User: The target is a YchJ-like middle NTF2-like domain-containing protein from unclassified Planctomycetota: MNWPPNEECPCHSGTKYKRCCRPLHRGSAAETPAALMRSRFSAFACGLSRHVMDTTHPDGTAFEADRAAWERSIQTFSDGIEFAGLEILSSDIDGDEGHVSFRAMLLHAGKDASFTEHSRFLKEGGRWLYHSGTIE

The starting binder is a nanobody: QVQLQESGGGLVQPGGSLRLSCTASESIYTFESMGWYRQISGKERELVARINILNDRADYSDSVKGRFTITRDNTKNTVYLQMNSLKRGDTAVYYCNAERISLGVTENIWGQGTQVTVSS

This is the structural model for those sequences.
Amino acid sequence: MNWPPNEECPCHSGTKYKRCCRPLHRGSAAETPAALMRSRFSAFACGLSRHVMDTTHPDGTAFEADRAAWERSIQTFSDGIEFAGLEILSSDIDGDEGHVSFRAMLLHAGKDASFTEHSRFLKEGGRWLYHSGTIE
Amino acid sequence: QVQLQESGGGLVQPGGSLRLSCTASESIYTFESMGWYRQISGKERELVARINILNDRADYSDSVKGRFTITRDNTKNTVYLQMNSLKRGDTAVYYCNAERISLGVTENIWGQGTQVTVSS
């Protein structure tokens, strides 16, 4: 974990890391699904694999039981991708279920690898967790 | 939407060689990995070889290590499976698979399959 606290957050919110995603990376619960999504994006960008894993709902399609293999796959992804931008297109909360639509602006070996996702989040034990998504 | 076009299957004698090709309808750089699975008659589909597009690391099932090689040509959006020293037990339908780059979503794209038959 080496992202400088006074630099702009890797989630591209325009806010300093220490006042944006860093508290969530250090264990604070996200107040909204959108805040969680930003923290997961910046965790991928910073190689903070455990944050990604710990915020993944165990019933979701992204959950992997082999934690060591899962951690290595996230590290490979983090190392191979430039996380050039993030735009939250919409978000909503209905009780313990939330949805976020976002565009991830990614580069792979300098080539466009951007995508748009509509993501589902579930609140359990007072904490939002990423459940699943559909790529558009 | 995204399509994977396989080619190169056929009939070959034991000890022979074949090269399978799988061409994607969009840039290979939109995928995290591409690879080959096979379904031997009466068995579940199993991994044969996979290459991670992000770091070029290839993984092989134990049954094909040393005999099969996966490679890629990024300018043609194509992955190849060079299959050498083929055995009767390699007879199967071979399927191309690609995993799209995403942040936690697993989206797998499958080809239609190509038959490889090893018989004398």
């Amino acid at each position: 974990m080496n992202w400088p606290p006074n630099e702009e957050c890797p989630c591209h919110s325009g806010t300093k890391y220490k006042r944006c995603c860093r508290p969530l990376h250090r264990g604070s619960a996200a107040e909204t699904p959108a805040a969680l999504m930003r923290s997961r994006f910046s965790a991928f960008a910073c190689g903070l694999s455990r944050h990604v894993m710990d915020t993944t709902h165990p019933d979701g399609t992204a959950f992997e039981a082999d934690r060591a293999a899962w951690e290595r796959s996230i590290q490979t992804f983090s190392d191979g991708i430039e996380f050039a931008g993030l735009e939250i297109l919409s978000s909503d909360i209905d009780g313990d279920e939330g949805h976020v639509s976002f565009r991830a602006m990614l580069l792979h070996a300098g080539k466009d690898a951007s995508f748009t996702e509509h993501s589902r989040f579930l609140k359990e034990g007072g904490r939002w967790l990423y459940h699943s998504g559909t790529i558009e | 939407q995204v399509q994977l076009q396989e080619s190169g299957g056929g009939l070959v004698q034991p000890g022979g060689s074949l090269r399978l090709s799988c061409t994607a309808s969009e840039s290979i750089y939109t995928f995290e990995s591409m690879g080959w699975y096979r379904q031997i008659s009466g068995k579940e589909r199993e991994l044969v070889a996979r290459i991670n597009i992000l770091n070029d690391r290839a993984d092989y099932s134990d049954s094909v290590k040393g005999r099969f090689t996966i490679t890629r040509d990024n300018t043609k959006n194509t992955v190849y499976l060079q299959m050498n020293s083929l055995k009767r037990g390699d007879t199967a339908v071979y399927y191309c698979n690609a995993e799209r780059i995403s942040l936690g979503v697993t989206e797998n794209i499958w080809g239609q399959g190509t038959q490889v038959t090893v018989s004398s």

Where do they meet?

Expert: The site is a hydrophobic patch lined by target Phe41, Phe44, Phe77, Phe102 and Phe115, with His108 and Ile135 nearby. The binder's CDR3 reaches the phenylalanines, while CDR1 and CDR2 meet target His108. Numbering is sequential along each chain, not an antibody scheme. All structures and binding outcomes here are computed, not measured.

User: Binder Asn55 rests against target Thr76, and binder Gly104 grazes target Ala62 and Tyr130. Is N55T/G104M deleterious to binding?

Expert: No, it is predicted to be neutral, so the starting design remains the baseline. Thr55 only brushes target Thr76, while Met104 reaches target Phe44, Trp70 and Ile74. The loss and gain may cancel.

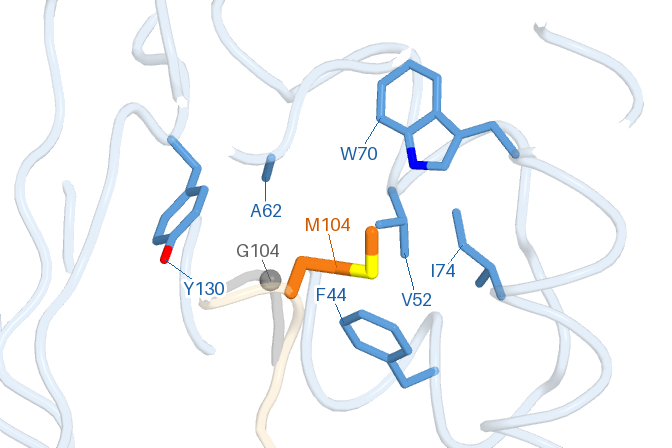
G104M, with the old residue gray, the new one orange and target residues, including Phe44, Trp70 and Ile74, blue. Each close-up shows one of several predicted models, with close polar atoms joined by dashes; only those that persist from model to model count as bonds in the text.

User: Binder Ser102 skims target Phe77, Phe115 and Ile135, and binder Val105 lies against target Glu117, Gly133 and Ile135. Does S102Q/V105F improve complementarity?

Expert: No, predicted binding worsens greatly. Gln102 meets target Ile135, but Phe105 trades the valine's contacts for target Ala62. CDR2 also loses contacts, including a hydrogen bond to target His108, so the added bulk may shift the whole binder.

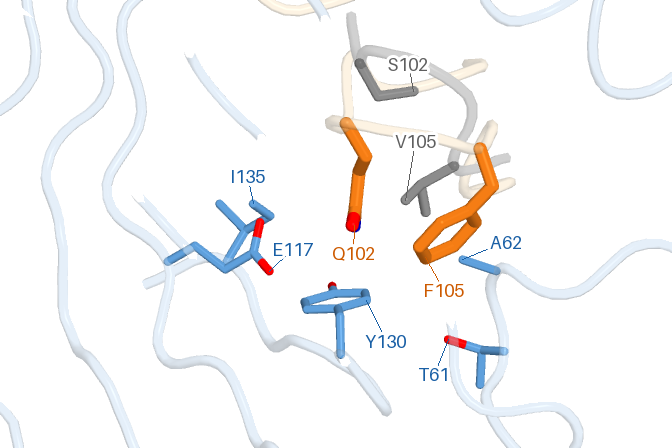
S102Q/V105F near target Ala62, Glu117 and Ile135, with the old binder laid onto the new pose.

User: In CDR1, Tyr29 contacts target His108, Ala109 and Lys111, and its backbone hydrogen-bonds to that histidine. Say what Y29G does to the interaction.

Expert: It loosens the predicted interaction sharply, leaving no reliable pose. Glycine probably removes a useful aromatic surface and makes the loop floppier.

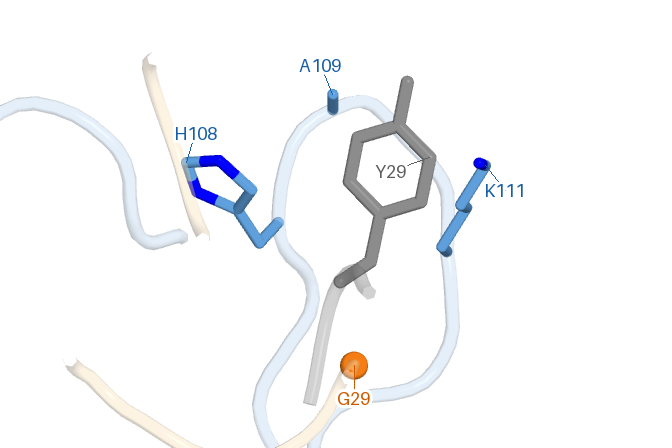
Y29G beside target His108, Ala109 and Lys111.

User: In CDR3, Leu103 nestles among target Phe41, Phe44, Phe77, Phe102 and Phe115. Is L103A deleterious?

Expert: Yes, it is predicted to be severely deleterious, and the binder's placement becomes uncertain. Alanine is likely too short to fill this aromatic pocket.

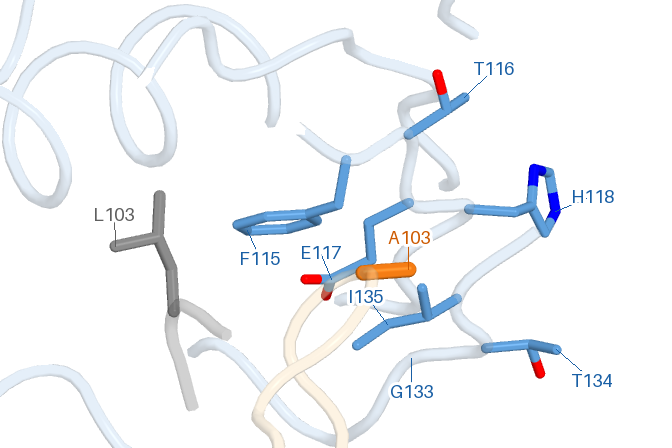
L103A laid onto the earlier design's pose, near target Phe115, Glu117 and Ile135.

User: In CDR2, Ile53 leans on target His108 and makes a backbone hydrogen bond to it, while Ala58 has no lasting target contact. Does I53L/A58T improve complementarity?

Expert: Yes, predicted binding improves, and this candidate becomes the baseline. Leu53 keeps only the hydrogen bond, Thr58 makes no lasting contact, and binder Thr106 gains a hydrogen bond to the backbone of target Thr61. The loops may settle differently, but neither mutation can be credited alone.

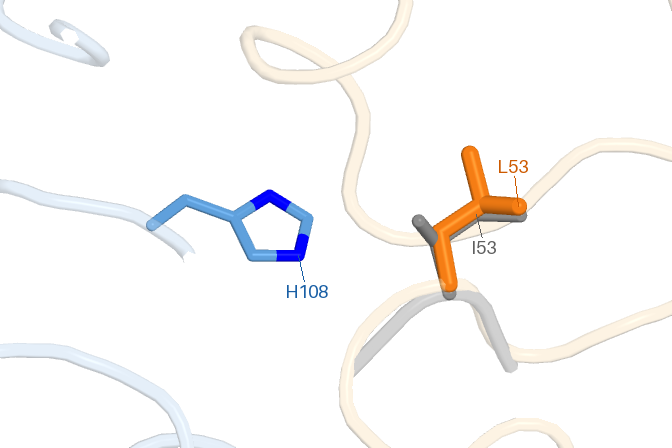
I53L beside target His108.

User: Binder Leu53 has that backbone bond to target His108, and binder Ser102 skims target Phe77, Phe115 and Ile135. What does L53P/S102A do to the interaction?

Expert: The modelled interaction is far looser, with no dependable pose. Proline restricts the backbone and lacks an amide hydrogen, which could disrupt the bond, though S102A may contribute.

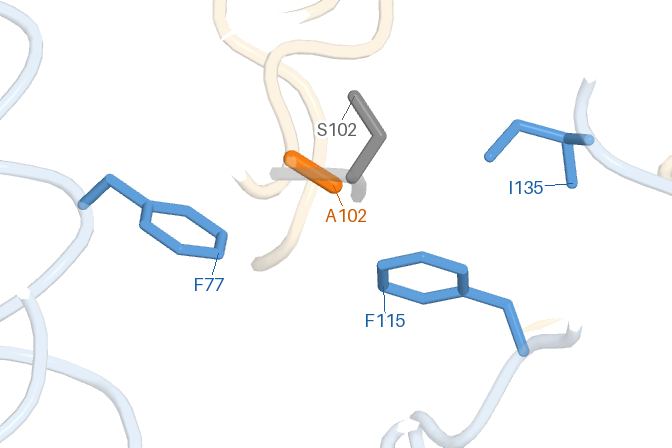
S102A near target Phe77, Phe115 and Ile135.

User: Binder Leu103 occupies the phenylalanine pocket, and binder Val105 meets target Glu117, Gly133 and Ile135. Is L103Y/V105F deleterious?

Expert: Yes, predicted binding suffers badly, and no trustworthy pose emerges. The rings may be too large for these spaces. Both candidates with V105F so far fare poorly, but neither isolates it.

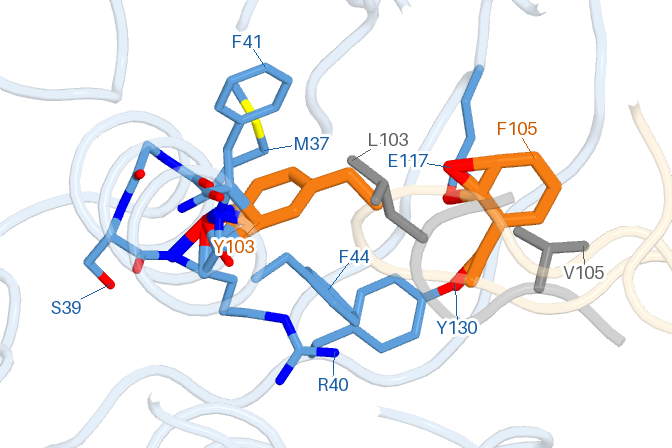
L103Y/V105F near target Phe41, Phe44, Glu117 and Tyr130.

User: Does L103E, replacing the same pocket leucine, improve complementarity?

Expert: No, computed binding is much worse, and the binder cannot be placed with confidence. Burying a carboxylate among phenylalanines probably strips away water without supplying a partner for the charge.

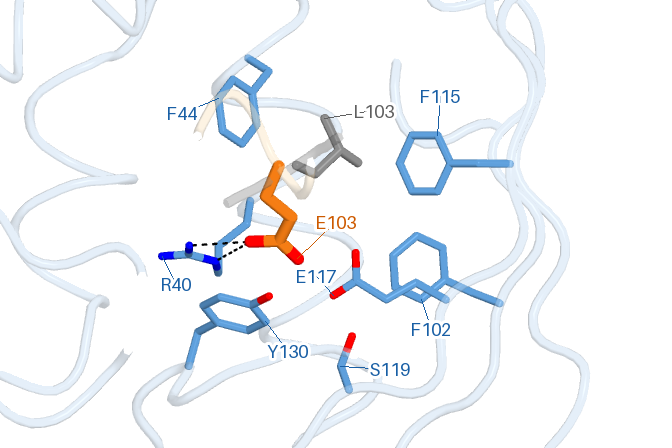
L103E near target Phe44, Phe102, Phe115 and Glu117.

User: In CDR1, Thr30 lightly touches target Asp112 and Ala113. Say what T30I does to the interaction.

Expert: It tightens the predicted interaction and joins I53L/A58T in the baseline. Ile30 touches the same residues just as lightly, so the contacts do not explain the gain.

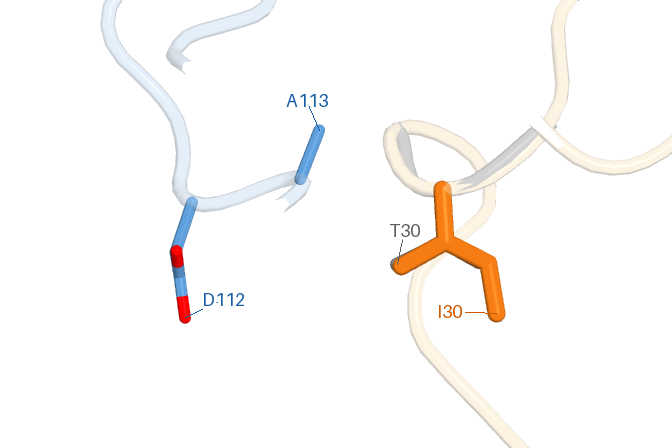
T30I beside target Asp112 and Ala113.

User: Binder Ser102 still skims target Phe77, Phe115 and Ile135. Is S102T deleterious?

Expert: No, the prediction is neutral, and the baseline keeps serine. Thr102 sits more closely against target Ile135, but binder Thr106 loses its bond to target Thr61, perhaps offsetting that.

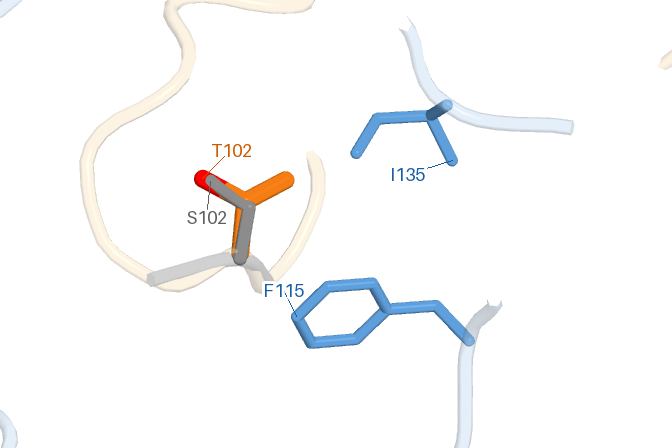
S102T beside target Phe115 and Ile135.

User: Binder Gly104 grazes target Phe44, Ala62 and Tyr130, and binder Thr106 bonds to the backbone of target Thr61. Does G104F/T106Y improve complementarity?

Expert: No, predicted binding worsens. Phe104 fits against target Met37, Arg40, Phe44, Phe102, Glu117 and Tyr130, but Tyr106 loses the hydrogen bond and binder Glu107 loses contact with target Ile135. The new packing apparently does not repay the changes along CDR3.

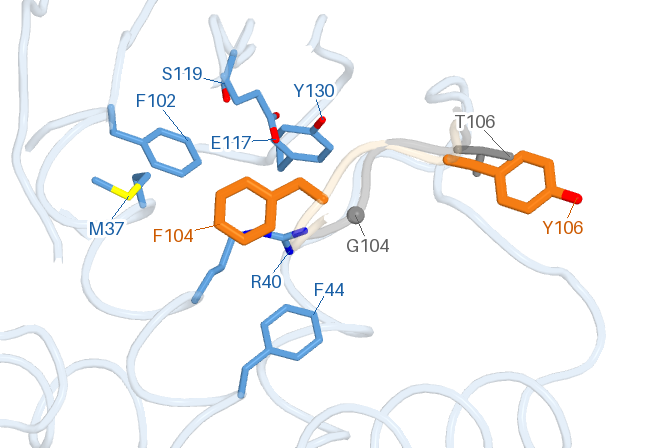
G104F/T106Y near target Met37, Arg40, Phe44 and Tyr130.

User: Take that lightly engaged Gly104 with binder Val105, which lies on target Glu117, Gly133 and Ile135. What does G104Y/V105T do to the interaction?

Expert: It is predicted to loosen it. Tyr104 packs much as the phenylalanine does and hydrogen-bonds to the backbones of target Met37 and Phe41. Thr105 keeps the valine's contacts and bonds to target Gly133, and both new residues make backbone bonds to target Tyr130. However, binder Leu103 loses target Phe102, and the bond to target Thr61 disappears. Disturbing these contacts and burying polar groups may outweigh the new bonds.

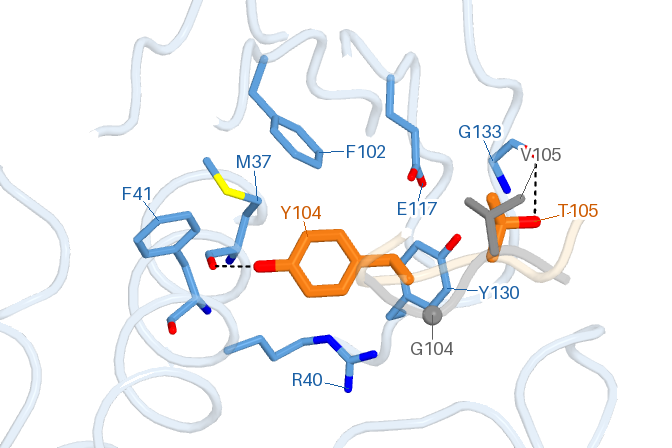
G104Y/V105T near target Met37, Phe41, Tyr130 and Gly133.

User: Binder Asn55 now only brushes target Thr76, and binder Gly104 grazes target Phe44, Ala62 and Tyr130. Is N55Q/G104T deleterious?

Expert: Yes, it is predicted to be. Gln55 rests on target Thr76, and Thr104 contacts target Phe44 and hydrogen-bonds to Tyr130. Yet binder Leu103 loses target Phe41, and binder Thr106 and Glu107 lose their contacts. A branched residue replacing glycine may distort CDR3, although the mutations are not separated.

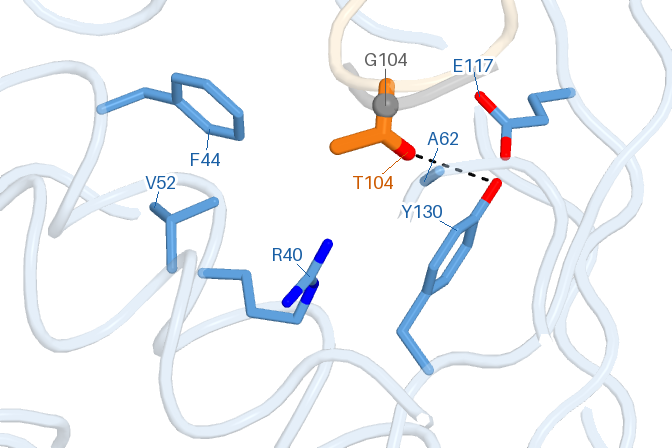
G104T near target Phe44, Ala62 and Tyr130.

User: Binder Val105 contacts target Glu117, Gly133 and Ile135. Does V105P improve complementarity?

Expert: No, predicted binding is essentially unchanged, and valine stays. Pro105 keeps those contacts, although the bond to target Thr61 is lost. A compact nonpolar side chain seems sufficient here.

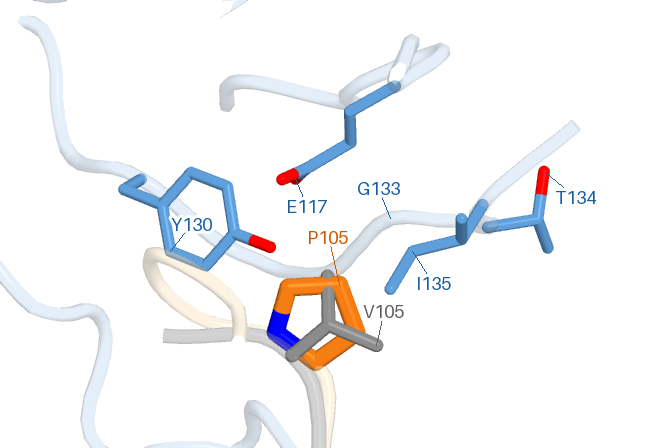
V105P near target Glu117, Gly133 and Ile135.

User: In CDR3, Glu107 rests against target Ile135. Say what E107V does to the interaction.

Expert: It greatly loosens the modelled interaction. Val107 still meets target Ile135, but binder Ile101, Val105 and Thr106 lose their links to target Ile81, Glu117 and Thr61, respectively. The glutamate may help maintain the loop's shape.

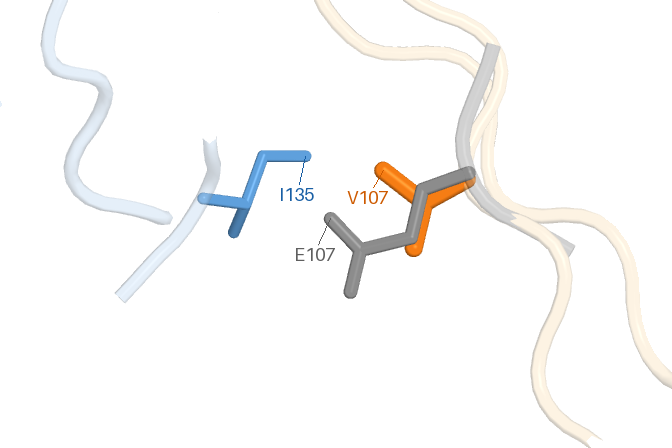
E107V beside target Ile135.

User: In CDR1, Phe31 makes only glancing contact with target His108. Is F31Q deleterious?

Expert: Yes, strongly so in the prediction, which gives no reliable pose. That faint contact does not explain the loss. The ring may instead support the binder's own loops.

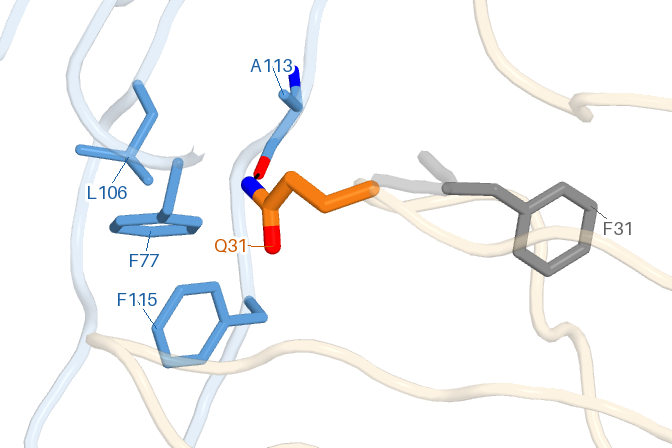
F31Q near target Phe77, Leu106, Ala113 and Phe115.

User: Binder Tyr29 lies along target His108, Ala109 and Lys111, and binder Leu103 fills the phenylalanine pocket. Does Y29N/L103K improve complementarity?

Expert: No, predicted binding is far worse, and the pose is unresolved. Losing the ring and bringing a charge to a hydrophobic pocket could each be responsible, since both positions are also sensitive to single mutations.

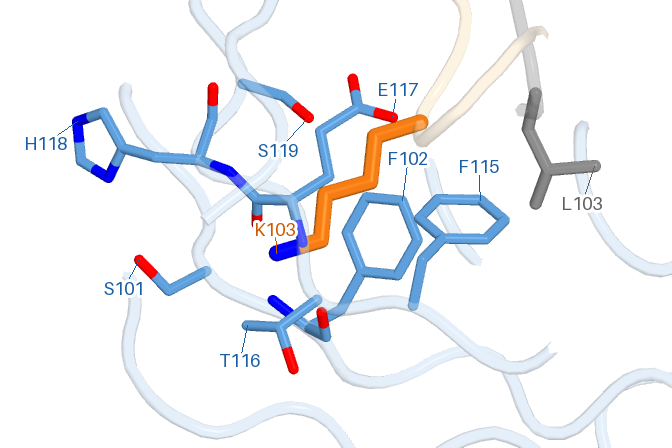
L103K laid onto the earlier design's pose, near target Phe102, Phe115 and Glu117.

User: In CDR3, Glu99 has no persistent target contact. What does E99K do to the interaction?

Expert: Nothing notable: the predicted interaction holds, and the baseline stays. Lys99 also lacks a persistent contact, which may be why the charge reversal is tolerated, although binder Glu107 loses its contact with target Ile135.

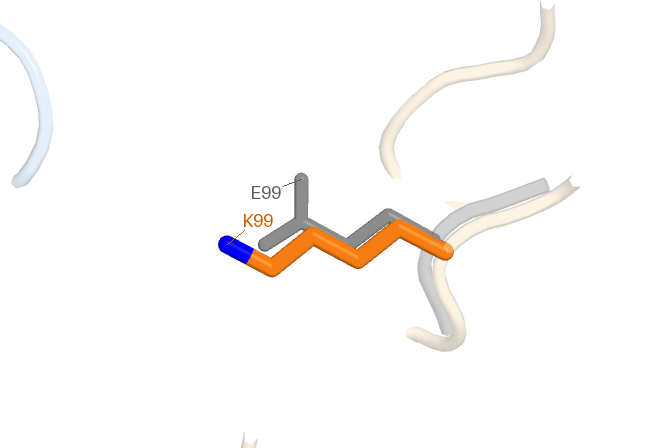
E99K, with no target residue close enough to be drawn.

User: Which design comes out best?

Expert: The one carrying T30I/I53L/A58T, which has a confidently modelled interface and is predicted to bind far better than the start: QVQLQESGGGLVQPGGSLRLSCTASESIYIFESMGWYRQISGKERELVARINLLNDRTDYSDSVKGRFTITRDNTKNTVYLQMNSLKRGDTAVYYCNAERISLGVTENIWGQGTQVTVSS

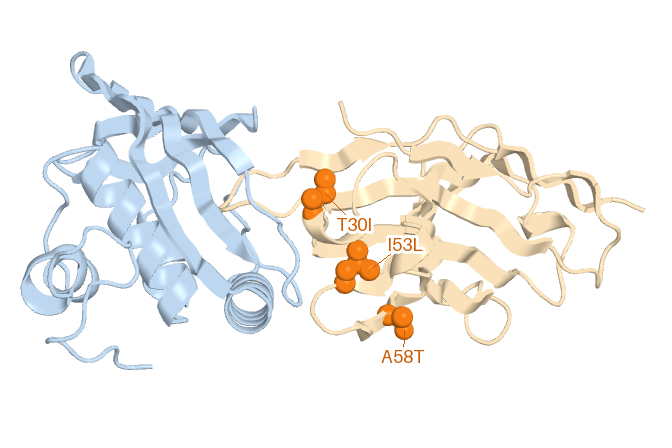
The final complex, with the target pale blue, the binder pale orange and side chains that differ from the start as orange spheres.

User: What does this target want from a binder?

Expert: The predictions favor leucine at binder position 103, filling the target's phenylalanine pocket, with hydrophobic binder Leu54 and Ile101 against target Phe77 and Ile81. They favor a compact valine or proline at binder 105 and glutamate over valine at 107. In CDR1 they favor aromatic Tyr29 and Phe31, with isoleucine between them. Binder positions 29 and 53 hold target His108 through backbone hydrogen bonds, and Leu53 and Thr58 are favored as a pair. Binder Thr106 bonds to target Thr61, though some candidates lose that bond without a predicted penalty.

The predictions argue against shrinking or charging binder 103, removing the CDR1 rings and, on evidence from paired mutations only, placing proline at 53, tyrosine at 103 or phenylalanine at 105. Glycine suffices at binder 104: candidates with larger residues there gain contacts, yet none is predicted to bind better.